# A nanobody on an RCK C-terminal domain

The surface this nanobody covers is made of short strands and their flanking loops, with leucines, valines, a tyrosine and a few acidic residues. It belongs to an RCK C-terminal domain-containing protein from unclassified Synechococcaceae. All structures and binding outcomes here are computed predictions, not measurements.

Target: MKDIAPVTMQVWIQPHSLYAGKRLSDIPLPEGCYLLGLVRDHRLLEDNSDLEIEINDYILAVALDPTHTAHLDSVLKRIEKHIEMTGAE

Starting binder: QVQLQESGGGLVQPGGSLRLSCAASGLTSGTKIMSWYRQAPGKERELVATTRLSTGSTQYADSVKGRFTISRDNAKNTVSLQMNSLKPEDTAVYYCNLLQFVDLEVSFYWGQGTQVTVSS

The predicted pose of the binder on its target:
């Protein structure tokens, strides 16, 4: 029996995250992937509107096609390249 | 308890149209995403179309873009899949899926499936 089940993930938005200060709609989700919402201050904020992402949010997402799970994880964990390349304060 | 009720499958000639419907009951508050998957004989189940009930945003598999349209009726917690320009390769059992997310808990529910056969 082939078990095609959606895969969920929770990704911490670190200070160097590419998405800090962006809106949920700015995330370039892979095909078959969706945002479920944000956890902020231990409360779930449902993605009913274009929420602004803050440092220390957790992004909740799902890969409805589990073959895209690794791609989704990679997209959500992107960091700012300037900080990565320079190490600068 | 969540229940999904599918309808609209059948036999149709190539080039024809069908409209599938999936009604969900027993839903709670929170995030809800409804999707259509399909499984042809001897193949893996594949995602066809998806909609988020709160926003109406949609996604489609490349193989059905421009031919299939997913739509929602939030008052009835129902989604429909309008399938136009049907081809023999669209022959499959079509399954409704509901993703429900509330209180940090994700649940998935599957319908029983409805057969779509596209044949001369």
């Amino acid at each position: 029996m082939k078990d095609i089940a959606p895969v969920t993930m929770q990704v911490w938005i670190q200070p160097h995250s590419l998405y800090a200060g962006k809106r949920l709609s700015d995330i370039p989700l892979p095909e078959g992937c969706y945002l479920l919402g944000l956890v902020r201050d231990h409360r779930l904020l449902e993605d009913n509107s274009d929420l602004e992402i803050e440092i220390n949010d957790y992004i909740l997402a799902v890969a409805l096609d589990p073959t895209h799970t690794a791609h989704l994880d990679s997209v959500l964990k992107r960091i700012e390249k300037h900080i990565e390349m320079t190490g600068a304060e | 308890q969540v229940q999904l009720q599918e309808s609209g499958g059948g036999l149709v000639q190539p080039g024809g149209s069908l409209r599938l419907s999936c009604a969900a009951s027993g839903l709670t508050s929170g995030t809800k995403i409804m999707s259509w998957y399909r499984q042809a004989p001897g193949k893996e189940r594949e995602l066809v179309a998806t909609t988020r009930l709160s926003t109406g945003s949609t996604q489609y598999a490349d193989s059905v873009k421009g031919r299939f349209t997913i739509s929602r009726d939030n008052a009835k917690n129902t989604v429909s899949l309008q399938m136009n320009s049907l081809k023999p390769e669209d022959t499959a059992v079509y399954y409704c899926n509901l993703l429900q997310f509330v209180d940090l808990e994700v649940s998935f529910y599957w319908g029983q499936g409805t057969q779509v056969t596209v044949s001369s």

Numbering runs sequentially along each chain, not by an antibody scheme. Mutations are always in the binder. Each variant is built on the incumbent, the best design so far, and is carried forward only if it beats it.

## Around the target's tyrosine and proline

Does the S54A, S57K variant gain or lose predicted affinity? Neither. Both CDR2 serines only graze the target, as does the new alanine. K57 forms a salt bridge with target D47, but exposed charge pairs often add little, since water competes for both partners.

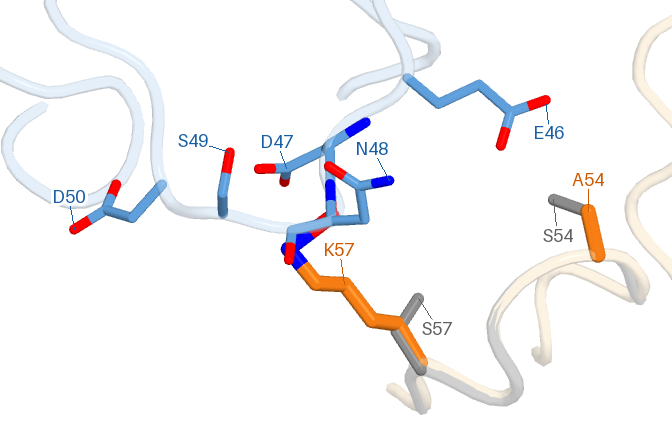
S57K and S54A near target E46, D47 and N48, with the old binder laid onto the new pose; old side chains are gray, new ones orange and target residues blue. Throughout, dashed lines are the polar contacts of just the one model drawn; the description keeps to bonds found in a majority of the models.

Would S57E, L99K and V106A change predicted binding? Yes, it becomes far weaker, and no reliable pose emerges. In the incumbent, L99 of CDR3 rests on target L36 and V62, and V106 on target T8. Burying a lysine there could be costly, though the other mutations may contribute.

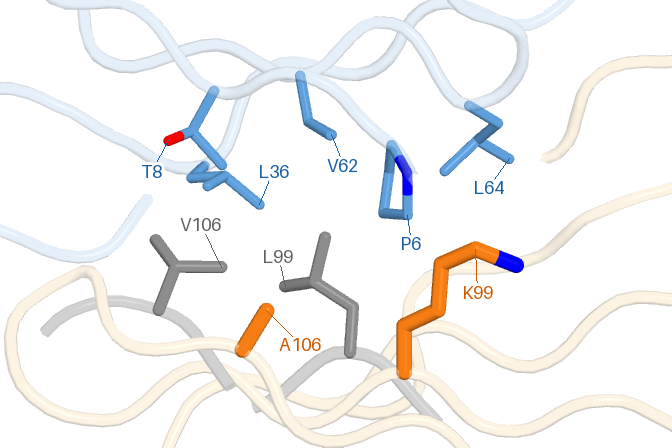
L99K and V106A near target T8, L36 and V62.

Are T31I, S35N and F108Y likely to strengthen binding? No, they are predicted to be neutral. In CDR1, I31 gives up threonine's hydrogen bond to the target L36 backbone for broader packing, while N35 stays marginal. In CDR3, Y108 loses target V62 but bonds to the target P6 backbone. These trades may cancel.

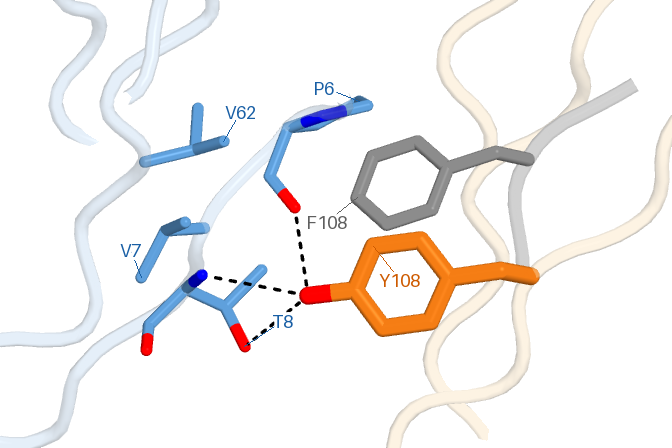
F108Y beside target P6 and V62.

With G30K, T50E and V106L, is predicted binding tighter or looser? Much looser, and the binder's placement is uncertain. The incumbent's G30 only brushes target E46 and its V106 meets target T8, but T50 in CDR2 lies against target Y34 and L64. A longer, charged glutamate may not fit there.

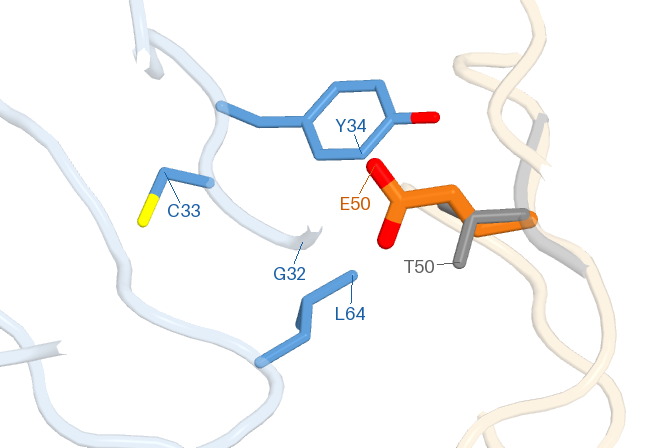
T50E near target Y34 and L64, with the variant laid onto the earlier design's pose.

## CDR3 and the contacts around it

Does the L104F, V106L variant gain or lose predicted affinity? It gains greatly and becomes the incumbent. L104 hardly reaches target V39, whereas F104 packs against target V39, L44 and L60. Residue 106 moves from target T8 to P6. Fuller coverage of this hydrophobic surface plausibly outweighs the contacts lost around target L64, though the two mutations share the credit.

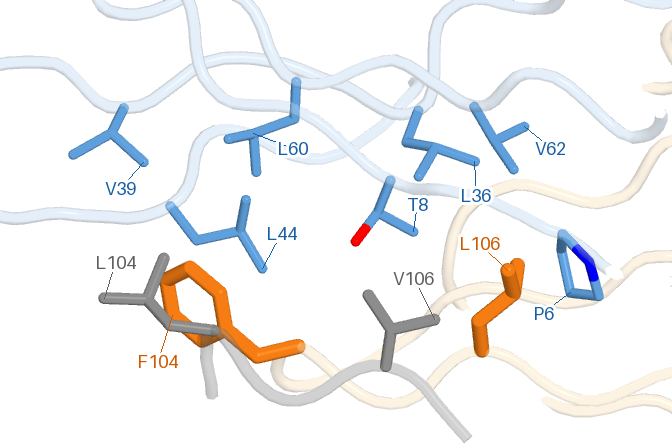
L104F and V106L among target P6, T8, V39, L44 and L60.

Would R52V and N97I alter predicted binding? Yes, they weaken it. R52 in CDR2 hydrogen-bonds to the target L35 backbone and forms a salt bridge with target D47; valine can do neither. I97, at the base of CDR3, gains packing on target I4, apparently too little to compensate.

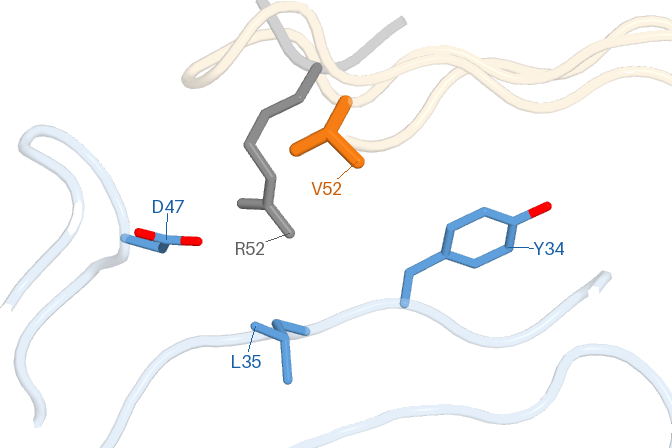
R52V near target Y34, L35 and D47.

Are T31I, S57N and F108Q likely to strengthen binding? Yes, the prediction improves, making this the incumbent. I31 again swaps its hydrogen bond for packing. The pose shifts, and the backbones of binder T50, T51 and N57 now bond to target Y34. Q108 keeps contact with target P6 and bonds to the target I4 backbone, which phenylalanine's ring cannot do.

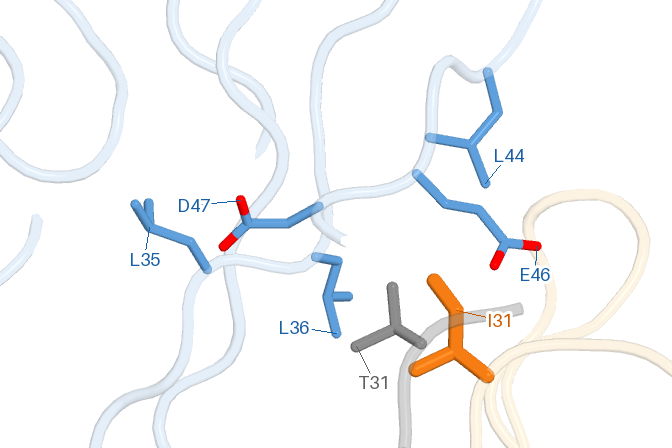
T31I beside target L36 and E46.

With N57S and Q108F, is predicted binding tighter or looser? Far looser. Binder residues 51 and 57 lose their backbone bonds to target Y34, and F108 touches target A5 and P6 without bonding to I4. Since I31 remains, the previous gain appears to depend on N57, Q108 or both.

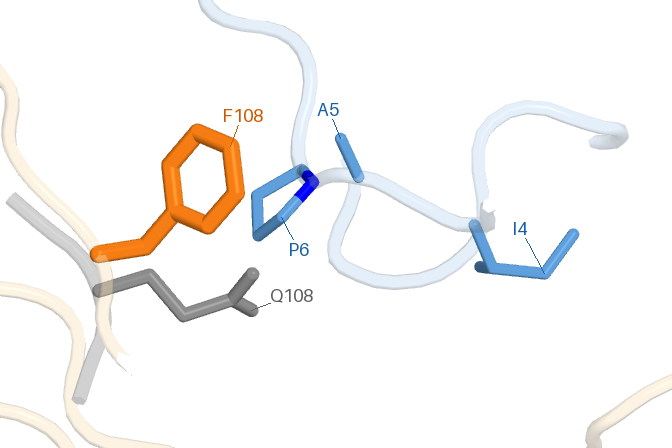
Q108F beside target I4, A5 and P6.

Does the Q100E, F101Y, Q108F variant gain or lose predicted affinity? It loses heavily. Residue 100 has no lasting target contact in either form. Y101 keeps phenylalanine's neighbors, target T8, L36, L44 and L60, but brings a hydroxyl into largely nonpolar surroundings. F108 again forfeits the bond to target I4, a plausible common factor in these two losses.

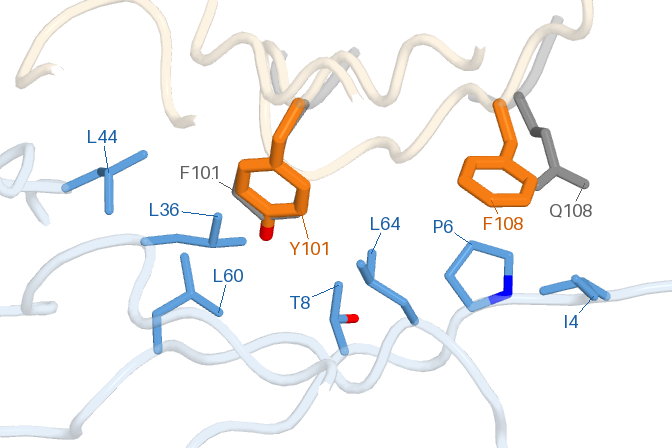
F101Y and Q108F with target I4, P6, L36, L44 and L60.

Would I31V and L106D make a difference to predicted binding? Yes, it is much weaker. The shorter V31 loses target L36. L106 covers target P6 and T8, while aspartate scarcely reaches T8, so a charge probably makes a poor substitute for that packing.

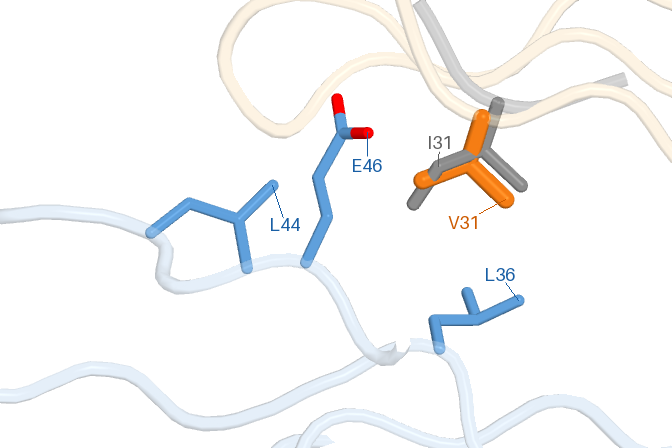
I31V near target L36 and E46.

## CDR1, CDR2 and the strand they face

Are I31T and R52K likely to strengthen binding? Yes, the model favors them, and this variant becomes the incumbent. T31 restores the hydrogen bond to the target L36 backbone. K52 keeps arginine's salt bridge to target D47, its bond to the L35 backbone and its packing on Y34. The restored bond may help, but neither mutation is tested alone.

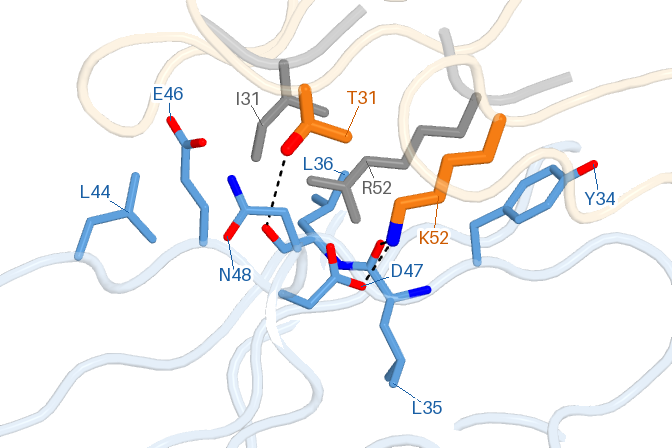
R52K and I31T with target Y34, L35, L36 and D47.

With S35Y and N57R, is predicted binding tighter or looser? Much looser. Y35 in CDR1 newly reaches target L64, and R57 bonds to the backbones of target L29 and C33. However, residue 57 loses its backbone bond to target Y34, and binder Q59 its bond to target C33. The new contacts seem not to replace those they displace.

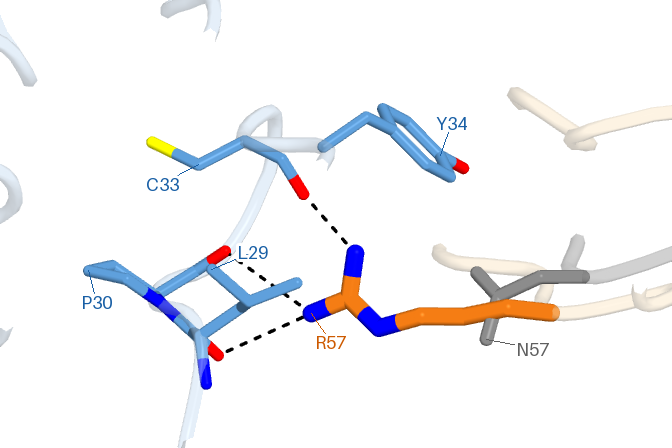
N57R beside target L29, C33 and Y34.

Does the T50R, L99N, F101W variant gain or lose predicted affinity? It loses a great deal. R50 drops threonine's hydrogen bonds to target Y34, and those from binder T51 and N57 disappear too. N99 largely leaves target P6, while W101 trades target L44 and L60 for V62 and L64. The disruption is too widespread to blame on one mutation.

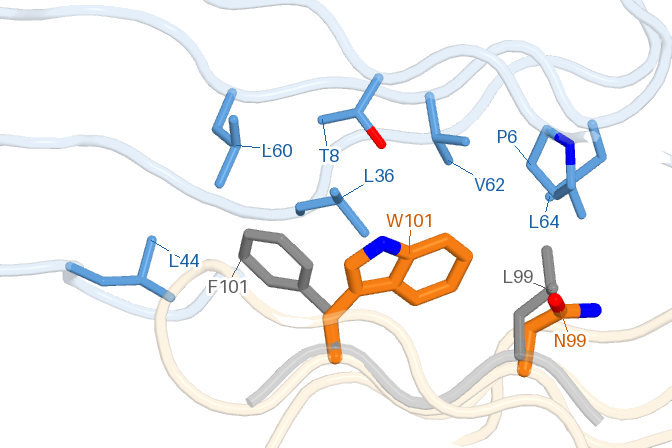
F101W and L99N among target P6, L36, L44, L60, V62 and L64.

Would T55V and Q59L change predicted binding? Yes, it weakens sharply. In CDR2, residue 55 only skims target D47 either way. Q59's amide bonds to the backbones of target G32 and C33, whereas leucine merely leans on target E31. Binder T50 and T51 also lose their bonds to target Y34, suggesting that Q59 helps align this edge.

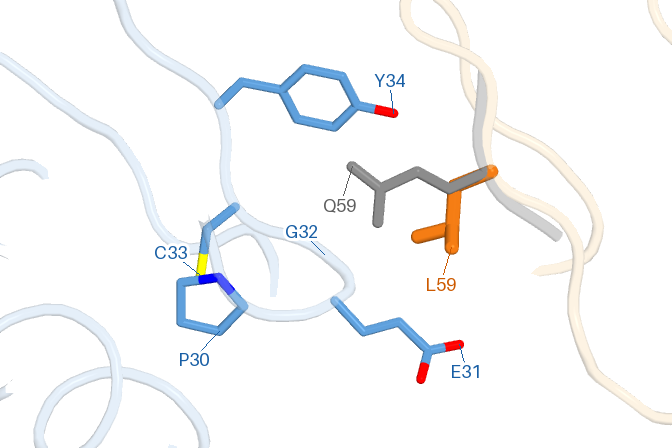
Q59L near target E31, G32, C33 and Y34.

## CDR3 over the target's leucines

Are T55V, F101L and L106E likely to strengthen binding? No, it is predicted to be far weaker. V55 makes no stable contact. L101 retains target L36 but misses L44 and L60, and E106 exchanges packing on target P6 and T8 for a hydrogen bond to T8. Lost hydrophobic coverage is the likely cost.

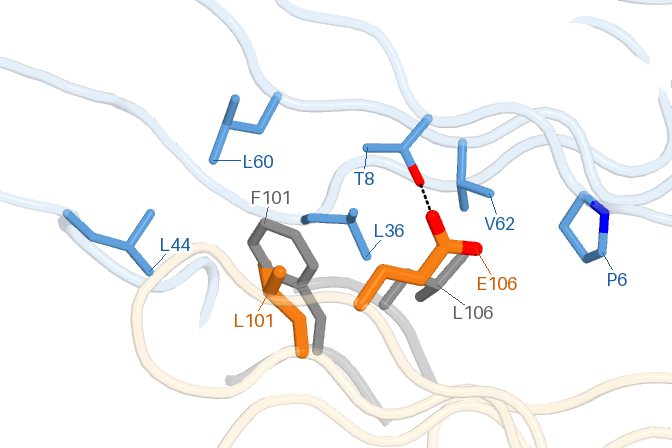
F101L and L106E with target P6, T8, L36, L44 and L60.

With L99Y and F101Y, is predicted binding tighter or looser? Looser. Y99 adds target L64 to its contact with P6, and Y101 touches the same leucines as phenylalanine. Elsewhere, binder N57 stops packing on target Y34, and binder Q108 on target P6. The contacts explain this only partly; burying hydroxyls may also cost something.

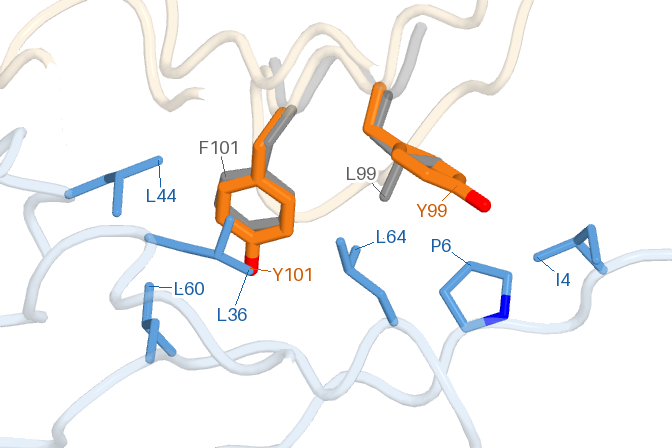
F101Y and L99Y near target P6, L36, L44, L60 and L64.

## What this surface asks of a binder

The best design overall carries R52K, S57N, L104F, V106L and F108Q, with T31 back in place. It is predicted to bind far better than the start, through a confidently modeled interface.

Final binder: QVQLQESGGGLVQPGGSLRLSCAASGLTSGTKIMSWYRQAPGKERELVATTKLSTGNTQYADSVKGRFTISRDNAKNTVSLQMNSLKPEDTAVYYCNLLQFVDFELSQYWGQGTQVTVSS

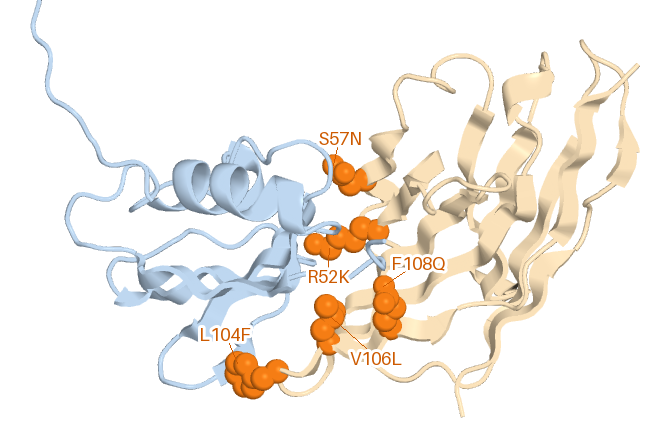
The final complex, with the target pale blue, the binder pale orange and side chains that differ from the start as orange spheres.

Although the mutations all come in groups, the predictions favor a consistent pattern. In CDR3, they favor phenylalanines at 101 and 104 over target L36, V39, L44 and L60, and leucines at 99 and 106 against target P6. Glutamine at 108 can reach the target I4 backbone.

Along target G32 to L36, the predictions favor hydrogen bonding: threonines at binder positions 31 and 50, asparagine at 57 and glutamine at 59. They also favor a long positive side chain at 52, facing target D47.

They disfavor charges at 99 or 106, replacements for F101, long charged side chains at 50, and changes that break the hydrogen bonds around target Y34, even when new contacts appear elsewhere.